Nanobody variants against a Cro/CI family transcriptional regulator

The target, a Cro/CI family transcriptional regulator from Alphaproteobacteria: MRRRNMDLRLVVGANIRALREARGVPQDELAHVAEIHPTYLSGIENGKRNISLRVLERLAAALVVSEAELVRRKNQ

The starting binder, a 124-residue nanobody: ELQLVESGGGLVQAGGSLTVSCAASGRTSGIGLMGWSRQAPGKERELVAGITRRGYILYADSVKGRFTISRDNAKNTLYLQMNSLKPEDTAMYYCAAVSLERTPGGRLEFKLYWGQGTQVTVSG

Structure prediction before any mutation:
Amino acid sequence: MRRRNMDLRLVVGANIRALREARGVPQDELAHVAEIHPTYLSGIENGKRNISLRVLERLAAALVVSEAELVRRKNQ
Amino acid sequence: ELQLVESGGGLVQAGGSLTVSCAASGRTSGIGLMGWSRQAPGKERELVAGITRRGYILYADSVKGRFTISRDNAKNTLYLQMNSLKPEDTAMYYCAAVSLERTPGGRLEFKLYWGQGTQVTVSG
């Protein structure tokens, strides 16, 4: 049975947080590298923001991963 | 445009040490993070060490305590000192830089730059 996919905002937010935490990087430091407000990054990580493709590109660059990795659904 | 050139790779025995270098040239003023990623055969490229503009240093768990990243801002050069090397550290090591740049259309964009890589081979 196929389930409805989780909201992509939640997927992207969780992927960003997981990568950042695995590297031990504080949220405010990632925000600084990406030149976005920490509150905005907090909202992104919590799935509360419908980010543009430009913001996605910026975060992927700041995390040194592909955009594909940030949107990748983890089927568990 | 920003250019990155790695050097210092080579063959080293397990337990040994090696330093790789990355010289940055061109437009370096917008760099917010520099780092080292590696790609072993059959694996995805992974960031192993980085240093931010504000000097925050990060490491992948697999290299903590063994690798030291540093930079010489006067030379625009990034270093990775690798100690206690293991066969699983064998990879192509790529310098990466995250830079904020103005596009031809006038927008500010983040760009991710890579060097061509330097091979590190650790024999057991």
């Amino acid at each position: 049975m196929r389930r409805r996919n989780m909201d992509l905002r939640l997927v992207v937010g969780a992927n960003i947080r997981a990568l950042r935490e695995a590297r031990g990087v504080p949220q405010d430091e990632l925000a600084h590298v990406a030149e976005i407000h920490p509150t905005y990054l907090s909202g992104i990580e919590n799935g509360k923001r419908n980010i543009s493709l430009r913001v996605l590109e910026r975060l992927a660059a700041a995390l040194v991963v592909s955009e594909a990795e940030l949107v990748r659904r983890k089927n568990q | 445009e920003l250019q990155l050139v790695e050097s210092g790779g080579g063959l080293v025995q397990a337990g040994g040490s090696l330093t790789v270098s990355c010289a940055a040239s061109g437009r370096t003023s917008g760099i917010g993070l520099m780092g080292w990623s590696r790609q072993a055969p059959g694996k995805e490229r992974e960031l192993v060490a980085g240093i931010t503009r504000r000097g925050y240093i990060l490491y992948a768990d697999s290299v903590k305590g063994r690798f030291t990243i540093s930079r010489d801002n006067a030379k625009n050069t990034l270093y990775l000192q690798m100690n206690s090397l293991k066969p699983e550290d064998t990879a192509m090591y790529y310098c990466a830089a995250v830079s904020l740049e103005r596009t031809p259309g006038g927008r500010l964009e983040f760009k991710l730059y890579w060097g061509q890589g330097t091979q590190v081979t650790v024999s057991g």

The site on the target is mostly helical and has two parts. One runs from Arg23 to Glu35 and mixes acidic residues (Asp28, Glu29, Glu35) with nonpolar ones (Val25, Pro26, Val33, Ala34). The other includes Arg54, Arg58 and the nonpolar stretch from Ala61 to Val64. All structures and outcomes here are computed predictions, untested by experiment.

Each round mutates the parent, meaning the best design so far. Mutations always refer to the binder, and numbering is sequential along each chain, with no antibody scheme applied.

Round 1. Bearing p.Arg54Tyr/p.Leu108Val, the binder is predicted to bind far less strongly. In the parent, CDR2 residue Arg54 forms a salt bridge with target Glu29 and rests against target His32, while Leu108 in CDR3 has no consistent contact. Tyrosine cannot supply the positive charge, which is a plausible cause, but the variant has no reliable pose in which to check this.

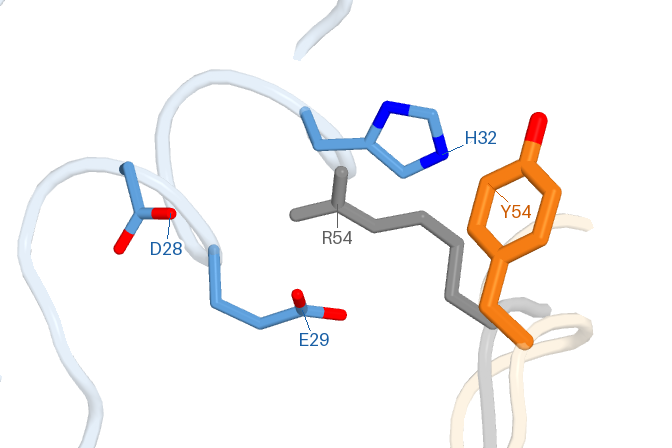
Close-up of p.Arg54Tyr laid onto the parent's pose, with the old side chain in gray, the new one in orange, and target Asp28, Glu29 and His32 in blue. The close-ups each come from a single predicted structure, whose polar contacts are dashed; the text counts only contacts that most of the models share.

Round 2. The p.Tyr56Val/p.Tyr59Glu pair greatly reduces predicted affinity. Binder Tyr56, in CDR2, covers target Val25, Pro26 and Glu29 and hydrogen-bonds to the backbone of target Gly24, whereas binder Tyr59 only grazes target Arg23. The variant cannot be placed with confidence. Valine is probably too short to replace the ring, though the new glutamate may also contribute.

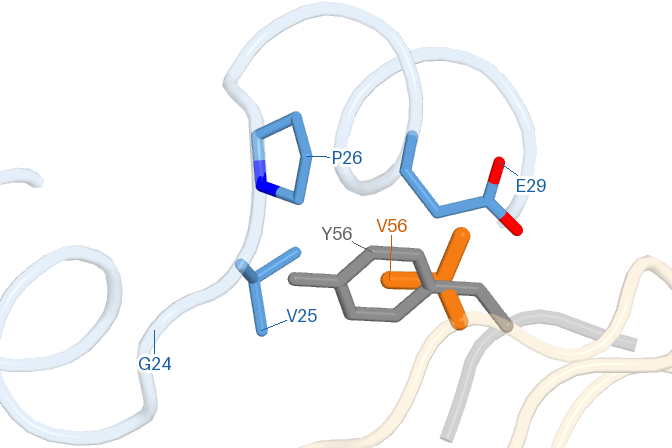
Close-up of p.Tyr56Val with target Gly24, Val25, Pro26 and Glu29.

Round 3. With p.Arg54Leu/p.Tyr56Arg installed, the nanobody is expected to be a much poorer binder. CDR2 gives up both the charge that pairs with target Glu29 and the ring that lies over target Val25 and Pro26, and no dependable pose emerges. An arginine two positions along apparently cannot make up for these losses.

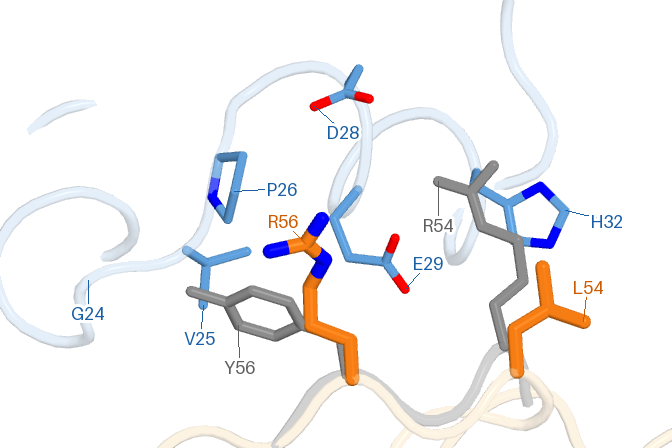
Close-up of p.Arg54Leu/p.Tyr56Arg laid onto the parent's pose, with target Gly24, Val25, Pro26, Asp28, Glu29 and His32.

Round 4. In predicted binding, p.Val98Tyr/p.Phe110Val is a step back from the parent. In CDR3, Val98 touches target Ala61 and Ala62, while tyrosine keeps only Ala61. Binder Phe110 spans target Val33, Ala34, Glu35 and Arg58, while valine meets Glu57 and Arg58. Other contacts shift too: binder Arg54 gains a salt bridge to target Asp28, but binder Leu58 and Leu112 leave target Val25 and Val64, respectively. The lost nonpolar packing may outweigh the gains.

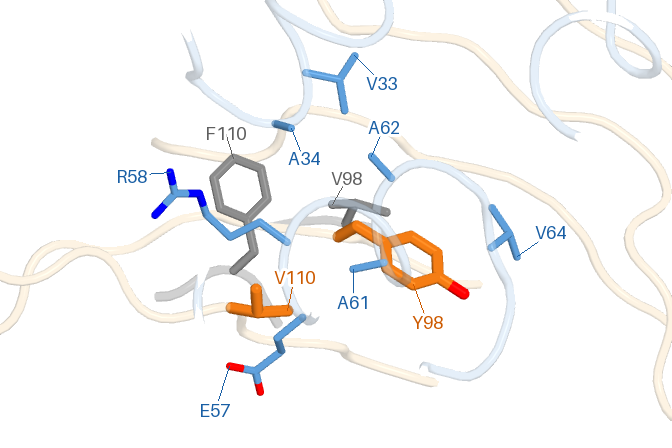
Close-up of p.Val98Tyr/p.Phe110Val with target Val33, Ala34, Glu57, Arg58, Ala61, Ala62 and Val64.

Round 5. Carrying p.Arg54His, the binder is modelled as binding far more weakly. This mutation alone leaves the complex without a trustworthy pose, which isolates the importance of binder Arg54 in this parent. Histidine is shorter and mostly uncharged at neutral pH, so it probably cannot sustain the salt bridge to target Glu29.

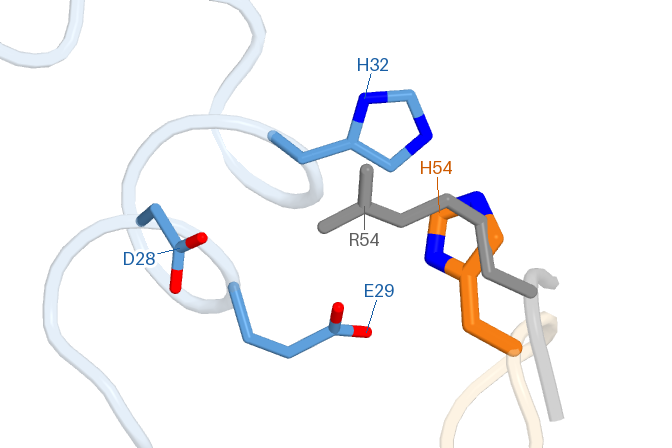
Close-up of p.Arg54His with target Asp28, Glu29 and His32.

Round 6. The p.Leu100Asp/p.Leu112Lys variant sharply lowers computed affinity. In the parent's CDR3, Leu100 brushes target Glu35 and Leu112 sits against target Val64. The variant's placement is uncertain, but either mutation could be unfavorable: one would bring an acid near another acid, and the other a charge onto a nonpolar patch.

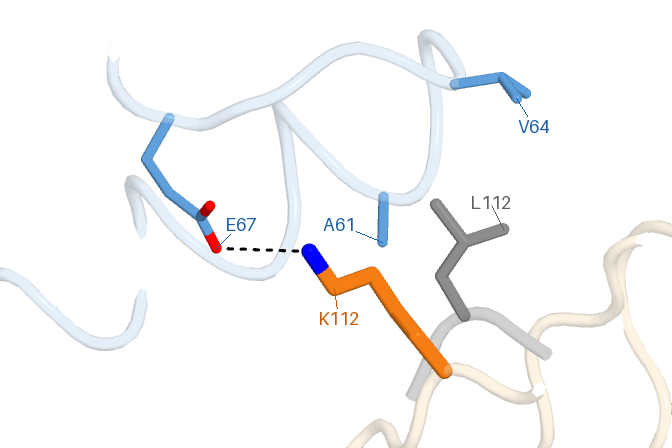
Close-up of p.Leu112Lys with target Ala61, Val64 and Glu67.

Round 7. With p.Leu100Tyr/p.Arg107Ala in place, the binder is predicted to be about equivalent to the parent. Tyrosine makes fuller contact with target Glu35 than leucine does. Alanine removes the close approach of binder Arg107 to the like-charged target Arg54, along with the packing between them. These effects may be small or may cancel, and the starting design remains the parent.

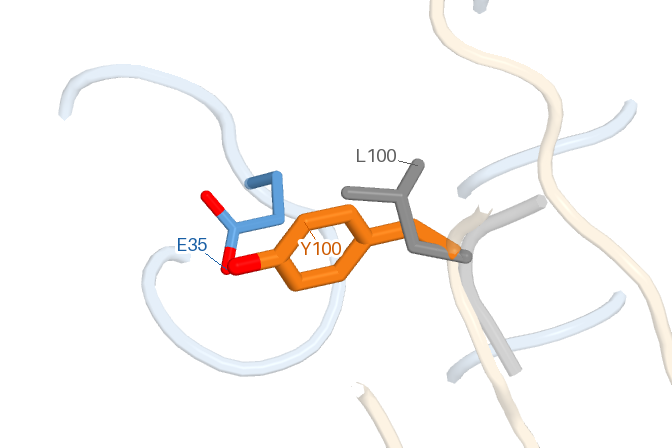
Close-up of p.Leu100Tyr with target Glu35.

Round 8. For predicted binding, p.Leu58Phe/p.Leu100Tyr is a large improvement over the parent. In CDR2, Leu58 contacts target Val25, and the larger phenylalanine reaches target Arg23 as well. Binder Tyr100 has no persistent contact in this structure. An aromatic ring suits both a valine and the long arm of an arginine, so Phe58 is the likelier source of the gain, although it is not tested alone. Both mutations are carried forward.

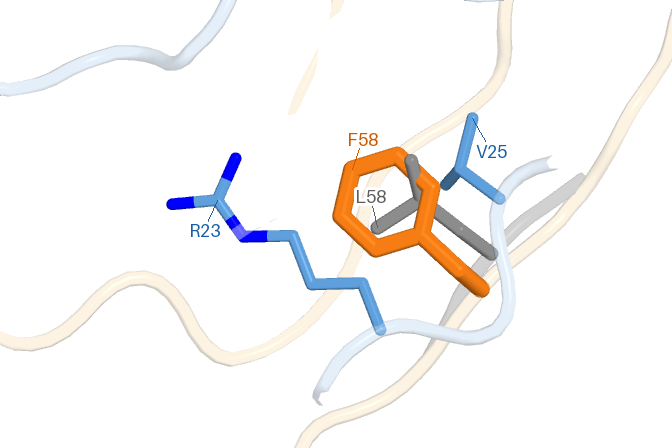
Close-up of p.Leu58Phe with target Arg23 and Val25.

Round 9. Bearing p.Arg54His/p.Tyr56Val, the binder is expected to bind less strongly than its new parent. Binder His54 stays against target His32 but offers target Glu29 a hydrogen bond in place of a salt bridge. Binder Val56 keeps target Glu29 and loses Gly24, Val25 and Pro26. Unlike the earlier variants with these mutations, this one retains a pose, perhaps because the new parent tolerates more disruption.

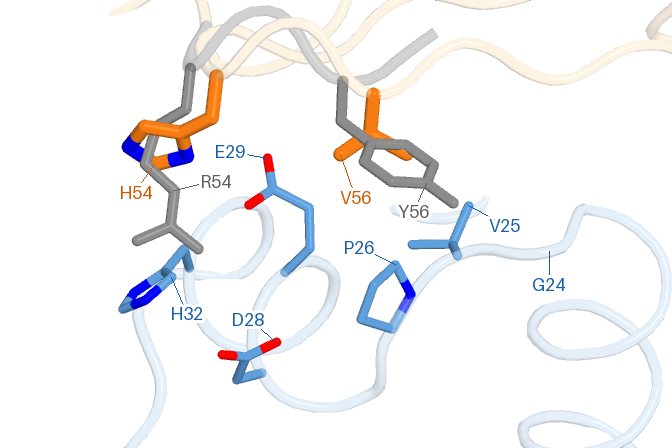
Close-up of p.Arg54His/p.Tyr56Val with target Gly24, Val25, Pro26, Asp28, Glu29 and His32.

Round 10. The p.Tyr56Phe mutation enhances predicted affinity. Removing the hydroxyl ends the hydrogen bond to the backbone of target Gly24, yet the ring still covers target Gly24, Val25, Pro26 and Glu29. The ring therefore seems to be the useful part, and the hydrogen bond may not repay the cost of taking the hydroxyl out of water. This variant becomes the parent.

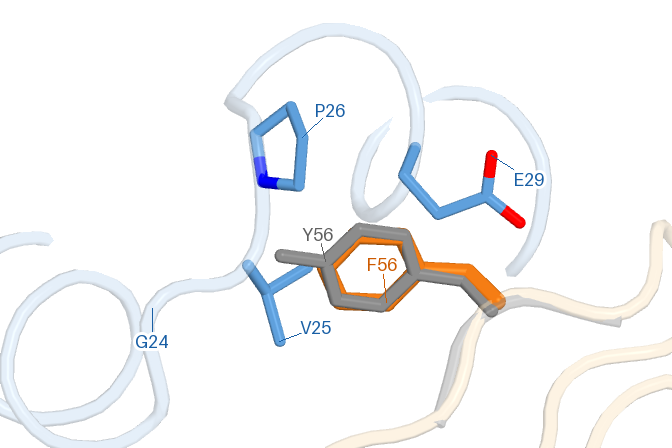
Close-up of p.Tyr56Phe with target Gly24, Val25, Pro26 and Glu29.

Round 11. With p.Phe56Thr/p.Arg107Trp installed, the nanobody is predicted to be a far inferior binder. Threonine, like valine before it, reaches only target Glu29 and uncovers the target loop from Gly24 to Pro26. Binder Trp107 lies against target Arg54 without charge repulsion, while binder Leu108 loses touch with target Glu35. The missing ring at position 56 is the most plausible cause.

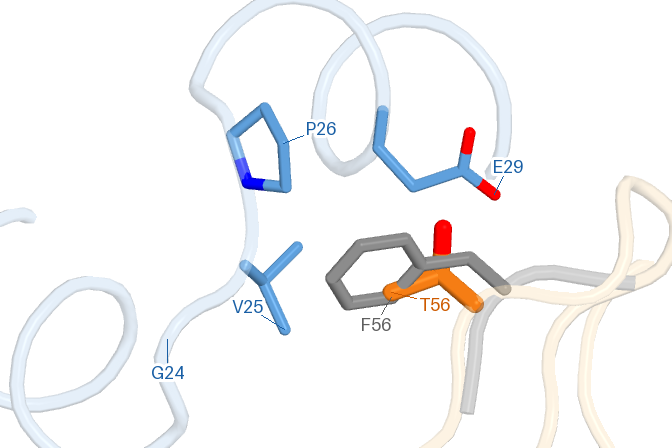
Close-up of p.Phe56Thr with target Gly24, Val25, Pro26 and Glu29.

Round 12. In modelled binding, p.Leu33Met is neither a clear gain nor a clear loss. Leucine and methionine at this CDR1 position both touch target Val33, as suits two nonpolar side chains of similar size. The contact between binder Leu108 and target Glu35 disappears at no evident cost. The parent keeps Leu33.

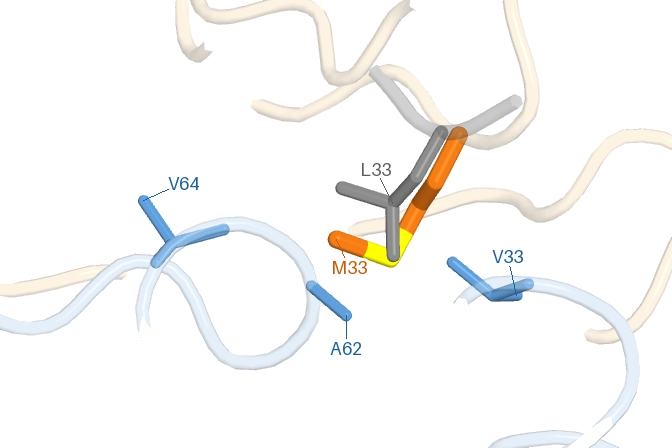
Close-up of p.Leu33Met with target Val33, Ala62 and Val64.

Round 13. Carrying p.Phe58Val/p.Arg107Val, the binder is computed to bind much less strongly. Valine at position 58 only skims target Arg23 and Val25, where phenylalanine lies against both. Binder Val107 has no stable partner, and binder Val98 loses target Ala62. Since round 7 replaces Arg107 with little net effect, the shorter reach at position 58 is the stronger suspect.

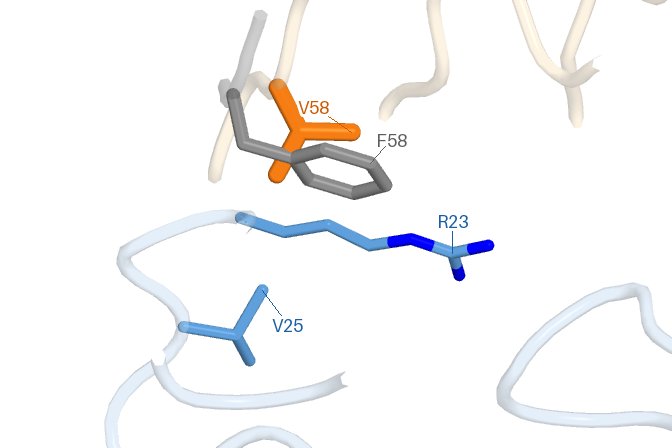
Close-up of p.Phe58Val with target Arg23 and Val25.

Round 14. The p.Arg107Glu mutation is roughly neutral for predicted affinity. It turns a like-charge encounter with target Arg54 into a salt bridge, so the contacts alone would suggest a gain and do not explain the result. The new pair may simply be worth little in competition with water. The mutation is not retained.

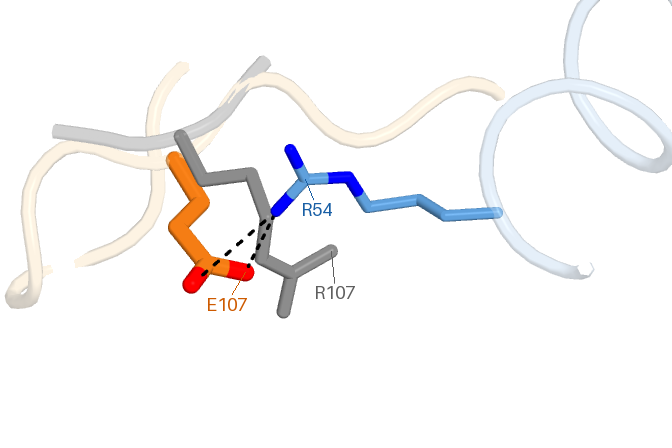
Close-up of p.Arg107Glu with target Arg54.

Round 15. With p.Arg54Leu in place, the nanobody is expected to be a far weaker binder. In this parent, binder Arg54 forms salt bridges with target Asp28 and Glu29. Leucine preserves only the contact with target His32, and a new contact between binder Leu112 and target Ala61 does not compensate. Nonpolar bulk appears to be no substitute for a positive charge beside this acidic patch.

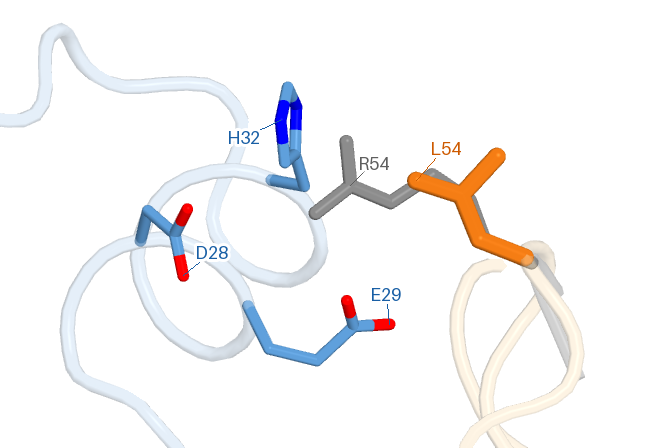
Close-up of p.Arg54Leu with target Asp28, Glu29 and His32.

Round 16. In predicted binding, p.Leu33Ile/p.Phe110Val is a long step backward. Binder Ile33 maintains the contact with target Val33. Binder Val110 leaves target Val33, Ala34 and Glu35 and sits by Glu57, Arg58 and Ala61. Binder Tyr100 takes up target Val33 and Ala34 and hydrogen-bonds to the backbone of target Arg58, but binder Val98 and Leu112 lose target Ala62 and Val64, respectively. The resemblance to round 4 suggests that valine at 110 unsettles CDR3, though neither round isolates it.

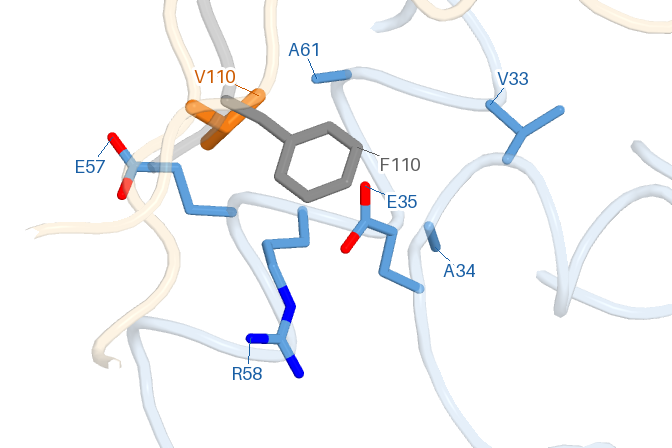
Close-up of p.Phe110Val with target Val33, Ala34, Glu35, Glu57, Arg58 and Ala61.

Round 17. Bearing p.Phe58Leu/p.Arg107Ala, the binder is predicted to hold the target less tightly. Leucine still reaches target Arg23 and Val25, but presumably covers them less fully than the ring. Binder Ala107 gives up target Arg54, and binder Leu33 comes away from target Val33. The result fits a preference for phenylalanine at 58, without excluding a part for the alanine.

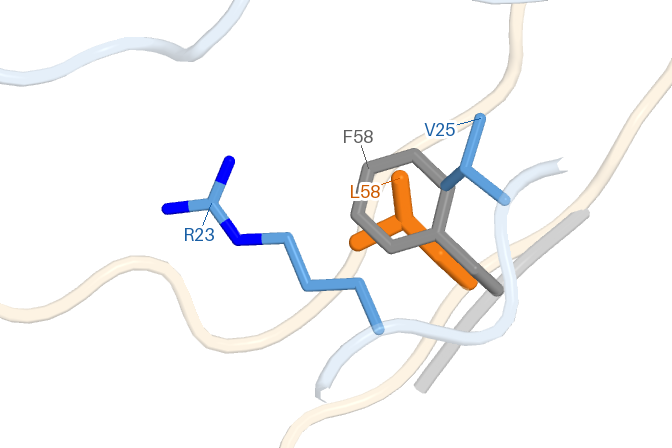
Close-up of p.Phe58Leu with target Arg23 and Val25.

Round 18. The p.Tyr100Leu/p.Phe110Leu pair raises predicted affinity. Binder position 100 returns to leucine and touches target Glu35, as tyrosine does in this parent. Binder Leu110 keeps target Ala34 and Arg58, drops Val33 and Glu35, and picks up Ala62, which binder Val98 releases. Leucine may fit between the two target alanines better than a ring while still spanning both parts of the site, but the mutations' effects cannot be separated. Both pass into the parent.

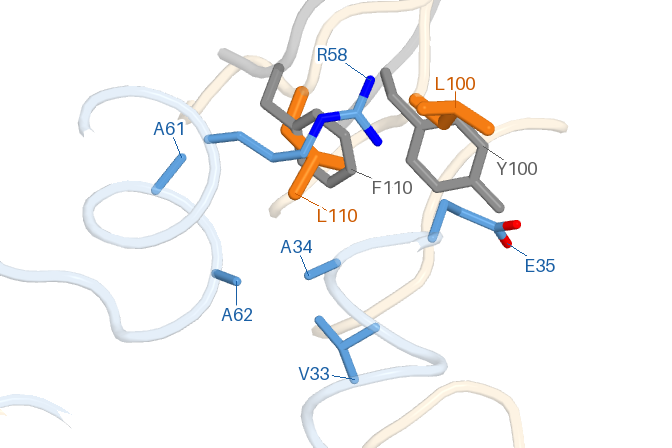
Close-up of p.Tyr100Leu/p.Phe110Leu with target Val33, Ala34, Glu35, Arg58, Ala61 and Ala62.

Round 19. With p.Leu100His installed, the binder is expected to be on a par with the parent. Histidine hydrogen-bonds to target Glu35 where leucine simply rests against it, and binder Val98 and Leu112 add contacts with target Ala62 and Ala61, respectively. These additions bring no evident benefit, and the parent keeps Leu100.

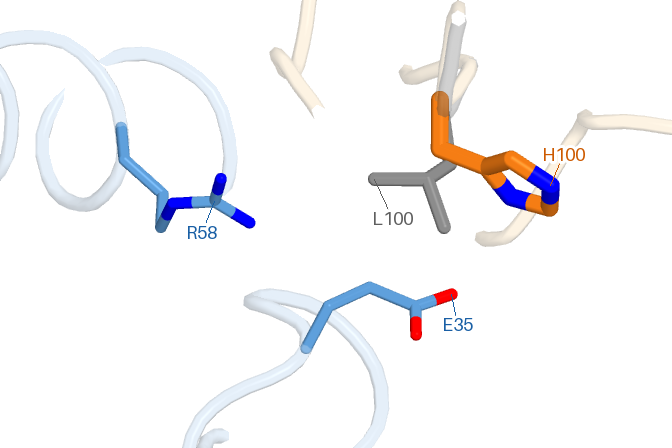
Close-up of p.Leu100His with target Glu35 and Arg58.

The best design overall is the one from round 18, which differs from the start by p.Tyr56Phe/p.Leu58Phe/p.Phe110Leu. It is predicted to bind far better than the starting nanobody, and its interface is modelled with confidence.

Its sequence: ELQLVESGGGLVQAGGSLTVSCAASGRTSGIGLMGWSRQAPGKERELVAGITRRGFIFYADSVKGRFTISRDNAKNTLYLQMNSLKPEDTAMYYCAAVSLERTPGGRLELKLYWGQGTQVTVSG

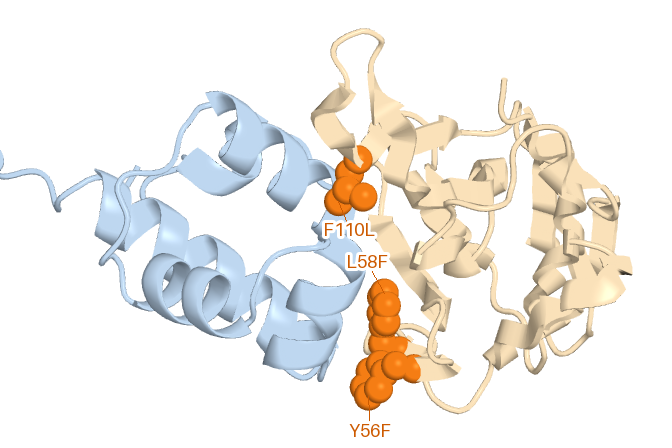
The whole final complex, with the target in pale blue, the binder in pale orange, and the side chains that differ from the start as orange spheres.

Against this target, the predictions favor a CDR2 that combines a positive charge with aromatic rings. Binder Arg54 pairs with target Asp28 and Glu29, alongside a hydrogen bond from the unvaried binder Thr52 to Glu29. Phenylalanine is preferred at binder position 56, over the target loop from Gly24 to Pro26, and appears best at 58, against target Arg23 and Val25.

In CDR3 the predictions favor medium-sized nonpolar side chains: Leu110 among target Ala34, Arg58 and Ala62, Val98 on target Ala61, and Leu112 on target Val64, which the binder's framework residues Leu47 and Trp114 also contact. These preferences are less certain because they rest on paired mutations. Binder positions 33, 100 and 107 accept some variation, and adding a hydrogen bond at 100 or a salt bridge at 107 brings no clear predicted gain. The changes to avoid, as far as the predictions go, are loss of the binder's arginine at 54, short branched side chains at 56, 58 or 110, and probably a charge facing target Val64 or an acid beside target Glu35.